Student: A lone phenylalanine sits among the strands of this site, on an organic solvent tolerance-like N-terminal domain-containing protein from Alphaproteobacteria. The binder is an 81-residue minibinder.

Target: MTVFRNLILSLPLVFAATGLLAQGTQVAFGTIQDNSGLPVEVTADSLAVDQNAGTALFTDNVIVIQGEMRLSADNVLVVYDTTAQAIDRIEATGNVVLISGQDAAESERADYNVDDGTIVMSGSVLVAQGPSAISADTMTVQISDGTAQMSGRVKTVLQTGDQ

Starting binder: ESIEDRVARRLREEGLSPDEIRAVSITGEDLELEESDDPNKFTFRSSKRITVRFNLRPARARRAALRLLRDEVREEARRRQ

In silico complex, binder last:
């Protein structure tokens, strides 16, 4: 009669907190349409040009429109690659609001990479979709897919007026 | 003839294709030009709005349009003195 007494082997409840804390949240944003080939319209009170740097800086009451997307900001910098003769990126700063379809997001900054078809919003990102809102450090919008990936301190902020 | 139309005509004279010219449009009312010591750096201001419409790829047409707009605004200002 050999009864093996269960020593409580300290089961390694080792939770390796390995890189899970900042996992992104994917949301629908805008529509599933490829708007990246459509014209861009920028309206502002002032336009500063630097032909050597290949930049155009729009300031004061800036509105950027491309298809169903509308972005407003205090400043929008258009940067183009003079060697490739293509627009490299568009940088928006100051009270950034992006609207696409029925979706809206705000941030301190947005960066539109023309070649990748992505908009990266950063700095106190808040996304509103119907009665719900989501906050994050960063949101990456893939324009052609109508999707966005939110990351960094992602928090759901539920509608409060119905409660 | 509007300043925007003069710019479009000068773009054709510089040999840009119709497709390149259609890819960019610059409009504005009451444009004022603020120049710097560097002739490649300049600022347009308007009491109303400045609107630039462009396709994202044809940076050549956009750069030429901005330079020609500068020249036209400068010339218009000289004629008013």
């Amino acid at each position: 009669m050999t009864v093996f007494r269960n020593l409580i082997l300290s089961l390694p409840l080792v939770f390796a907190a390995t890189g899970l804390l900042a996992q992104g949240t994917q949301v629908a944003f805008g529509t599933i349409q490829d708007n990246s080939g459509l014209p861009v319209e920028v309206t502002a009170d002032s336009l500063a040009v630097d032909q050597n740097a290949g930049t155009a800086l729009f300031t004061d009451n800036v509105i950027v429109i491309q298809g169903e997307m509308r972005l407003s900001a205090d400043n929008v910098l258009v940067v183009y690659d003079t060697t490739a003769q293509a627009i490299d990126r568009i940088e928006a700063t100051g009270n950034v609001v992006l609207i696409s379809g029925q979706d809206a997001a705000e941030s301190e900054r947005a960066d539109y990479n023309v070649d990748d078809g992505t908009i990266v919003m950063s700095g106190s990102v808040l996304v509103a979709q119907g009665p719900s809102a989501i906050s994050a450090d960063t949101m990456t919008v893939q324009i052609s897919d109508g999707t966005a990936q939110m990351s960094g301190r992602v928090k759901t902020v539920l509608q409060t007026g119905d409660q | 003839e509007s300043i925007e139309d003069r710019v479009a005509r000068r773009l054709r004279e510089e040999g840009l294709s119709p497709d390149e010219i259609r890819a960019v449009s610059i409009t504005g009312e009451d444009l004022e030009l603020e120049e710097s010591d560097d002739p490649n750096k300049f600022t347009f201001r308007s009491s109303k709005r400045i609107t630039v419409r462009f396709n994202l790829r044809p940076a050549r047409a956009r750069r030429a349009a901005l330079r020609l707009l500068r020249d036209e605004v400068r010339e218009e200002a000289r004629r008013r003195q």

How are its variants judged?

Tutor: Every structure and effect on binding here is computed, not measured. Each variant is compared with the parent sequence, the best design so far.

Student: Take F44Y+R49I. Binder Phe44 pairs backbones with target Leu47 and lies against it, while binder Arg49 forms a salt bridge with target Asp45.

Tutor: The predicted effect is strongly negative. No reliable bound arrangement emerges, so there are no new contacts to examine, and neither change can be singled out.

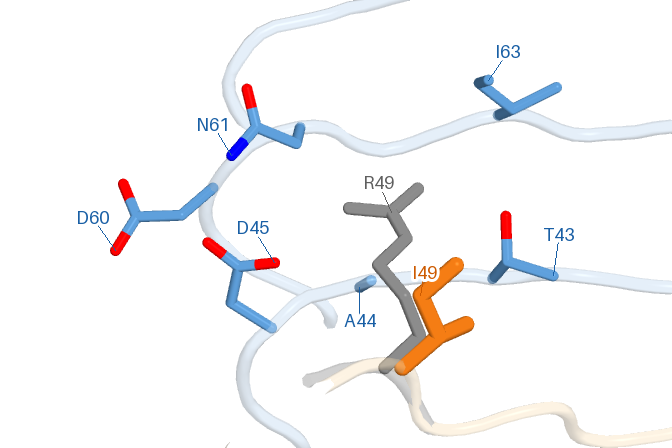
R49I near target Thr43, Asp45 and Asn61, with the old side chain gray, the new one orange and target residues blue. The close-ups each come from a single predicted structure, whose polar contacts are dashed; the description keeps to bonds found in a majority of the models.

Student: What about V52A+R63L? Binder Val52 touches target Phe58, and binder Arg63 meets target Gln51 and Tyr80.

Tutor: This pair has a large negative predicted effect. Alanine still reaches Phe58, and leucine keeps Tyr80, but hydrogen bonds to target Gln51, Asn52 and Asp45 disappear. Those losses do not clearly explain so steep a drop.

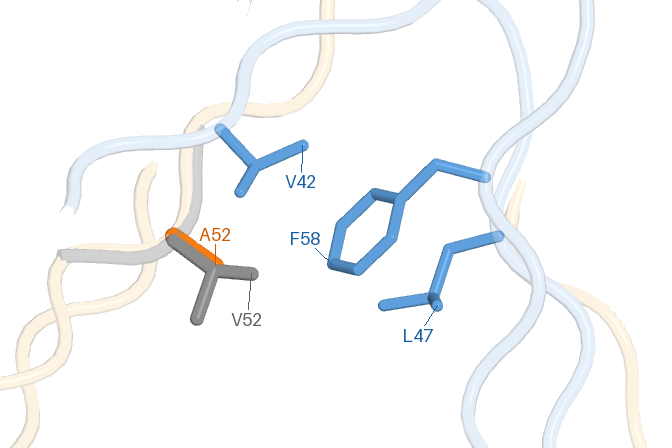
V52A beside target Val42, Leu47 and Phe58.

Student: In I50A+R62F, binder Ile50 starts against target Ser46, and the binder's helical Arg62 against target Val78. What happens?

Tutor: The predicted effect is strongly positive, and this becomes the parent sequence. Alanine keeps only the backbone bond to target Ala44, while phenylalanine nestles among target Ala56, Val78, Tyr80 and Ile87. That nonpolar patch probably suits a ring better than a charge, though the two changes are not separated.

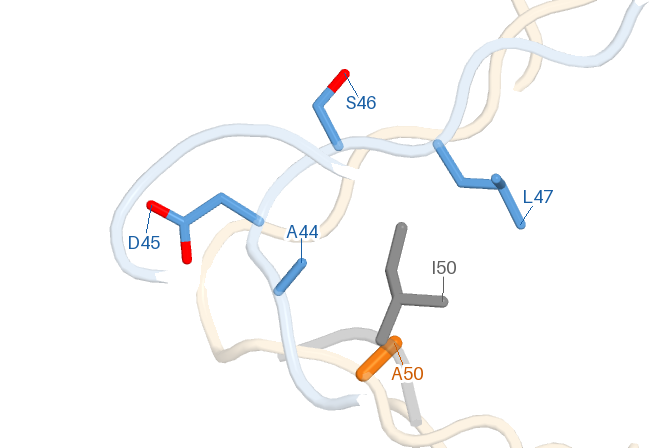
I50A beside target Ala44, Asp45, Ser46 and Leu47.

Student: And F42V+R60I? Binder Phe42 covers target Val49 and Gln51, and binder Arg60 shares a backbone bond with target Ala84.

Tutor: It comes out strongly negative in the prediction. Isoleucine adds contact with Ala84, but valine retains only backbone pairing with Val49. It may be too short to cover the surface the ring did.

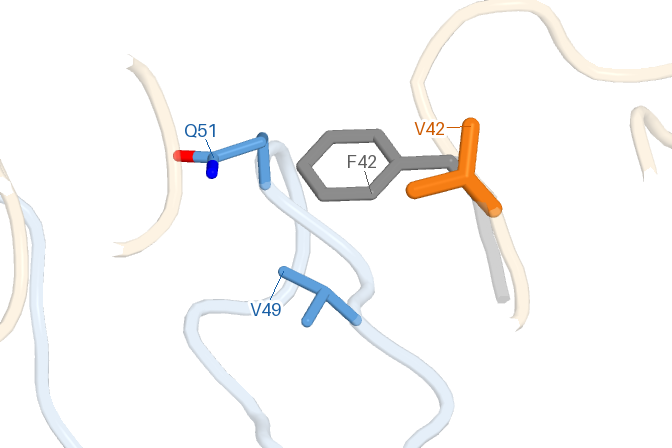
F42V with target Val49 and Gln51.

Student: How does A50I+V52A fare? Binder Ala50 and Val52 pair with the backbones of target Ala44 and Val42, and the valine also touches target Phe58.

Tutor: The predicted effect is positive, so both changes enter the parent sequence. Isoleucine regains target Ser46, and alanine keeps Phe58. Restored packing along the strand may be the benefit. V52A also appeared in a much poorer variant, so its company seems to matter.

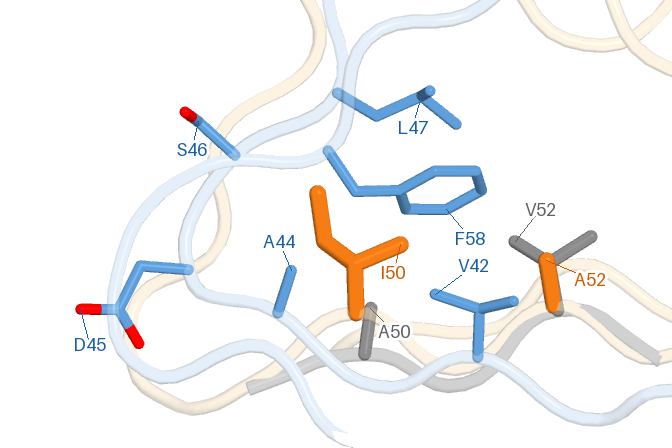
A50I+V52A with target Val42, Ala44, Ser46 and Phe58.

Student: Consider T51V+R63L. Binder Thr51 hydrogen-bonds to target Thr43, while binder Arg63 bonds to the target's Gln51 backbone and leans on its Tyr80.

Tutor: The predicted effect is neutral, leaving the parent sequence in place. Valine rests against target Glu41 and Thr43, and leucine against target Gly54 and Tyr80. Added packing may offset the lost polar contact.

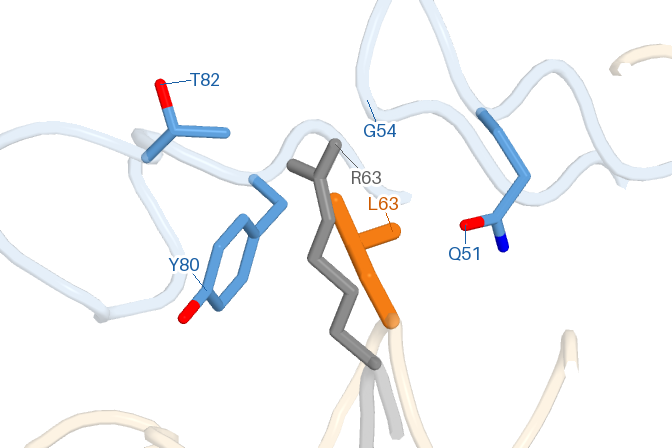
R63L among target Gln51, Gly54, Tyr80 and Thr82.

Student: What of L56S+A59P? Binder Leu56 sits among target Val40, Ile87, Tyr112 and Val114, and binder Ala59 makes a backbone bond to target Gln85.

Tutor: Here the predicted effect is negative. Serine keeps a backbone bond to Ile87 but loses the nonpolar contacts. Proline touches target Gln85 and Ala86 but, lacking an amide hydrogen, cannot donate a backbone bond. Either loss could be responsible.

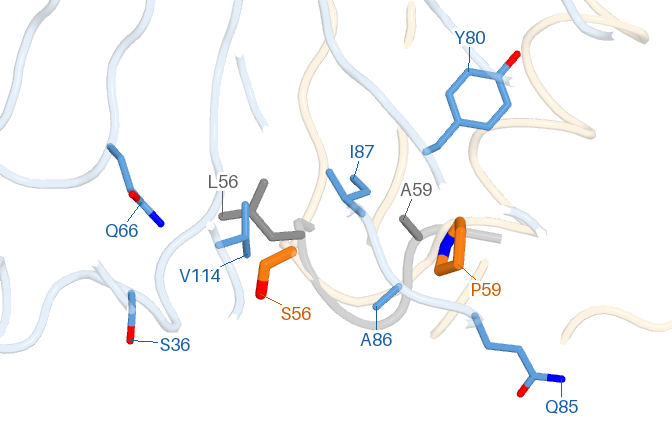
L56S+A59P near target Tyr80, Gln85, Ile87 and Val114.

Student: Suppose the variant is I50L+R63L, with binder Ile50 starting on target Ser46 and binder Arg63 on target Gln51 and Tyr80.

Tutor: Predicted binding is essentially unchanged. Binder Leu50 spreads over target Asp45, Ser46, Leu47 and Phe58, while binder Leu63 keeps only Tyr80. Both positions appear to tolerate leucine, and extra contacts need not mean a better design.

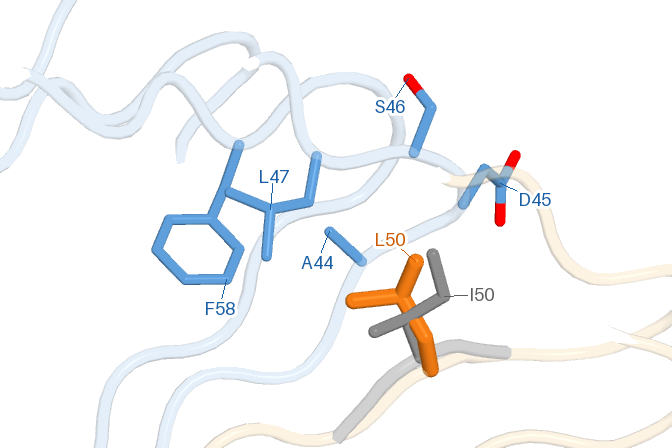
I50L beside target Asp45, Ser46, Leu47 and Phe58.

Student: And I50Y+L66V? That replaces the same isoleucine, along with binder Leu66, which touches target Val49.

Tutor: A large negative effect is predicted. Tyrosine hydrogen-bonds to the target backbone at Ser46 and Leu47, and valine still meets Val49, but binder Phe54 loses target Val78. The bulky ring might shift the strand, or valine might suit the helix poorly. The contacts do not settle it.

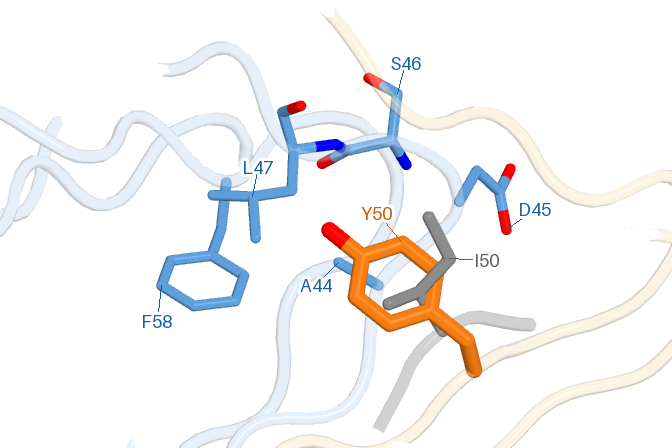
I50Y with target Ala44, Ser46, Leu47 and Phe58.

Student: In F54V+L56Y, binder Phe54 starts among target Val40, Val42, Val78 and Ile87, next to the cluster holding binder Leu56. What follows?

Tutor: The predicted effect is negative by a wide margin. Valine's side chain reaches only Ile87. Tyrosine touches target Ile87 and Val114 but loses the backbone bond to Ile87. This hydrophobic stretch is plausibly underfilled at one position and crowded at the other.

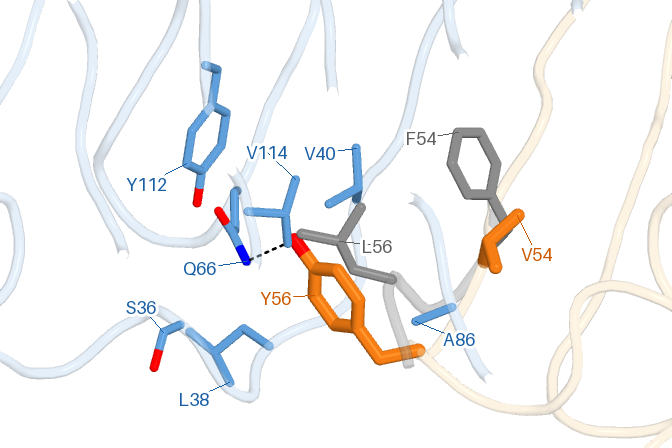
F54V+L56Y near target Val40, Tyr112 and Val114.

Student: What does I50A+T51L do? Binder Ile50 lies on target Ser46, and binder Thr51 meets target Glu41 and Thr43.

Tutor: Its predicted effect is negative. Alanine gives up Ser46, and leucine touches Thr43 without the hydrogen bond or the Glu41 contact. Thinner contact at neighbouring strand positions may add up.

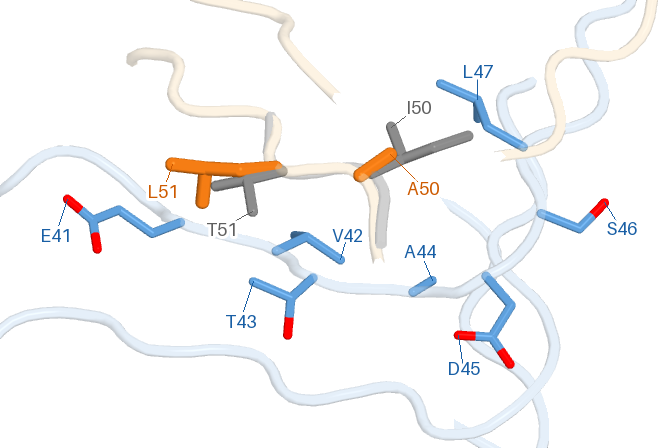
I50A+T51L along target Glu41, Thr43, Ala44 and Ser46.

Student: F54Y+F62Y adds a hydroxyl to each of two rings. In the parent sequence, binder Phe54 occupies its valine-rich patch and binder Phe62 rests on target Ala56.

Tutor: The effect is predicted to be negative. Binder Tyr54 loses target Val42, and binder Tyr62 trades Ala56 for target Tyr80 and Ile87. Neither hydroxyl finds a hydrogen-bond partner on the target, which is probably costly in such oily surroundings.

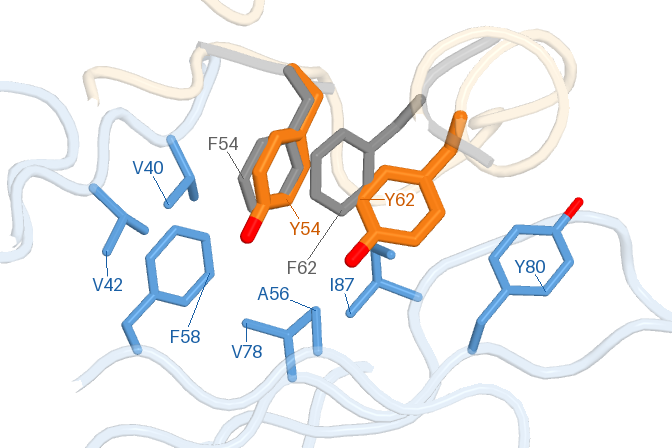
F54Y+F62Y among target Val42, Ala56, Val78, Tyr80 and Ile87.

Student: How about F42L+F62V? Binder Phe42 lies over target Val49 and Gln51, and binder Phe62 over target Ala56.

Tutor: That gives a strongly negative predicted effect. Leucine keeps just the backbone pairing, valine makes no lasting target contact, and binder Lys41 loses its salt bridge to target Asp50. The smaller side chains seem to lack the rings' reach, though each one's share is unknown.

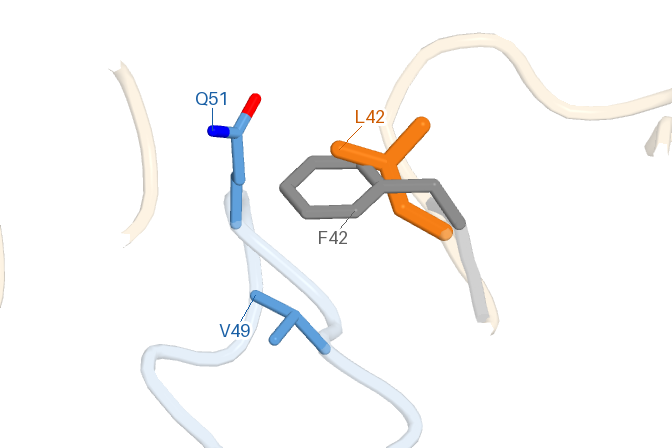
F42L with target Val49 and Gln51.

Student: Take L56G+R60P. Binder Leu56 touches target Val40, Ile87, Tyr112 and Val114, and binder Arg60 touches target Gln85.

Tutor: The prediction shows a negative effect. Proline still meets Gln85, but glycine has no stable contact with the target. Emptying the leucine's pocket is a likely cause, although both changes also alter backbone flexibility.

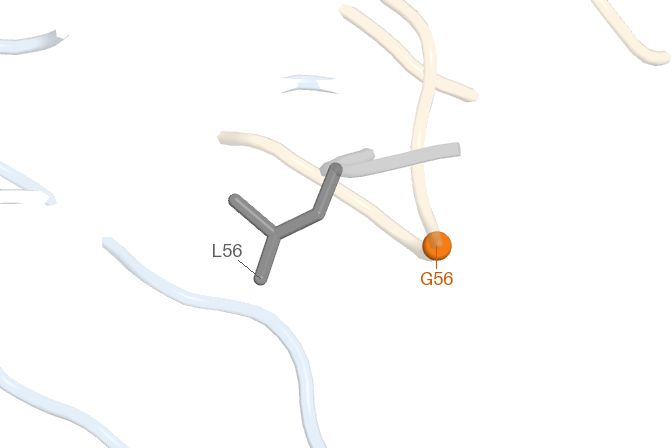
L56G, with the old binder laid onto the new pose and no target residue near enough to draw.

Student: And D38N+N40Y? Binder Asp38 only grazes target Asn52, while binder Asn40 hydrogen-bonds to it and pairs backbones with target Gln51.

Tutor: No appreciable effect is predicted. The new asparagine makes no persistent contact, and tyrosine keeps the backbone pairing and packing without the Asn52 bond. That bond looks dispensable.

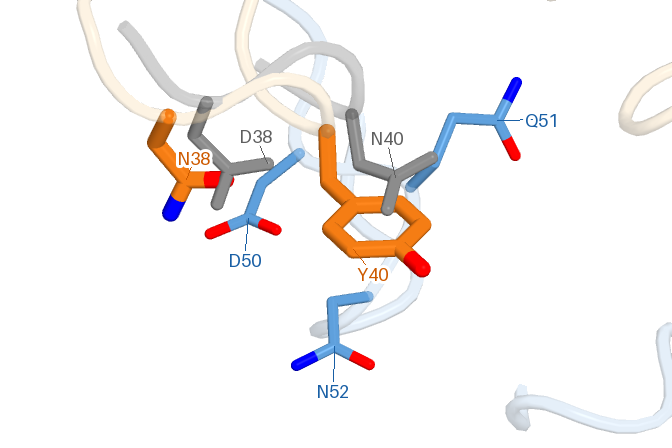
D38N+N40Y near target Asp50, Gln51 and Asn52.

Student: I26V+N40H alters binder Asn40 too, plus binder Ile26, which just brushes target Leu47. What is the result?

Tutor: The predicted effect is neutral. Valine stays at the fringe, and histidine holds target Gln51 and Asn52 much as tyrosine did. This loop position probably works mainly through its backbone.

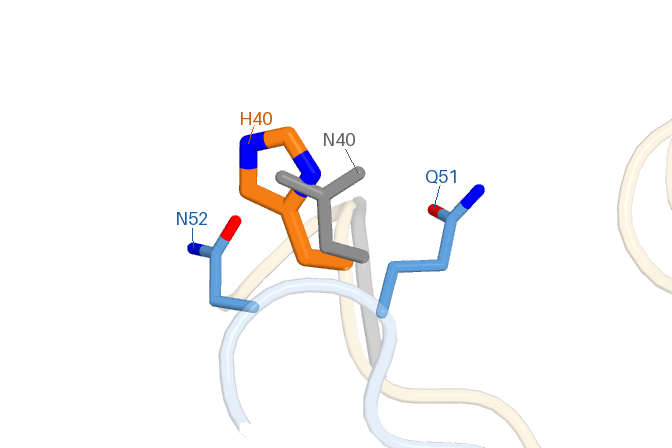
N40H beside target Gln51 and Asn52.

Student: What about N40Q+R49A? Besides binder Asn40, it replaces binder Arg49, which bridges to target Asp45 and bonds to the target backbone at Thr43, Asp60 and Asn61.

Tutor: In predicted binding, it is about level with the parent sequence. Glutamine keeps the pairing with target Gln51, while alanine scarcely reaches target Thr43 and Ala44. The arginine's network may contribute little overall, perhaps because water competes for those polar groups.

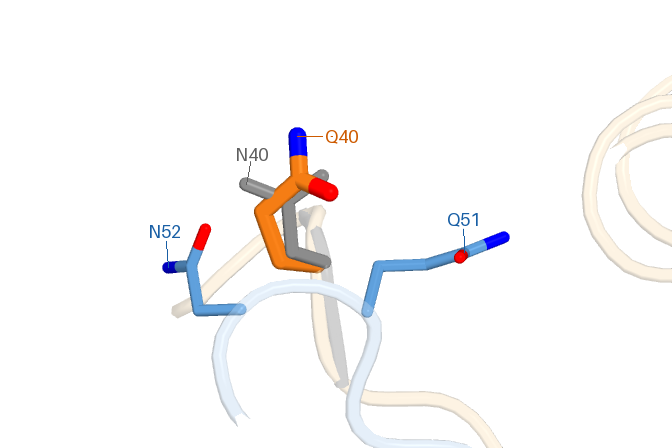
N40Q beside target Gln51 and Asn52.

Student: Which design stands highest overall?

Tutor: The one produced by A50I+V52A. With binder Ile50 restored, it differs from the start by V52A+R62F, and the combined predicted effect is strongly positive.

Its sequence: ESIEDRVARRLREEGLSPDEIRAVSITGEDLELEESDDPNKFTFRSSKRITARFNLRPARAFRAALRLLRDEVREEARRRQ

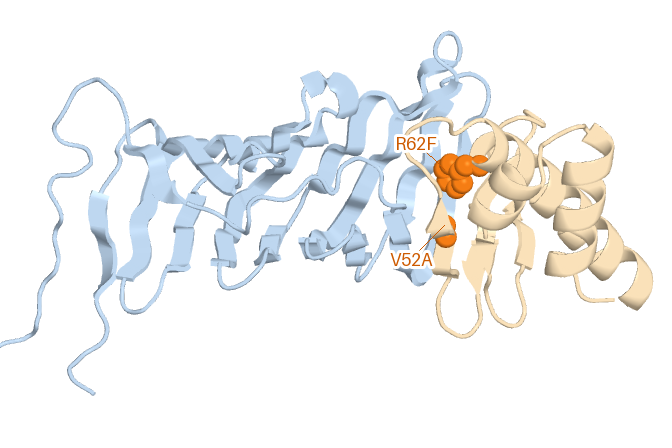
The whole final complex, with the target pale blue, the binder pale orange and side chains that differ from the start as orange spheres.

Student: So what does this target want from a binder?

Tutor: The predictions favor binder strands that pair with the target backbone from Val40 to Val49, backed by well-fitted nonpolar side chains. On the binder, they favor phenylalanine at 42 over target Val49 and Gln51, phenylalanine at 54 and 62 for the hydrophobic face around target Val42, Ala56 and Val78, and leucine at 56 beside target Ile87 and Val114. Isoleucine or leucine suits binder position 50, with threonine or valine at 51 and room for alanine at 52.

Binder position 40 is permissive, and the final design appears to tolerate alanine at 49 or leucine at 63. The predictions argue against shrinking the three phenylalanines or Leu56, and against tyrosine at 44, 50, 54, 56 or 62. Because the changes come in pairs, each preference for a single position remains an inference.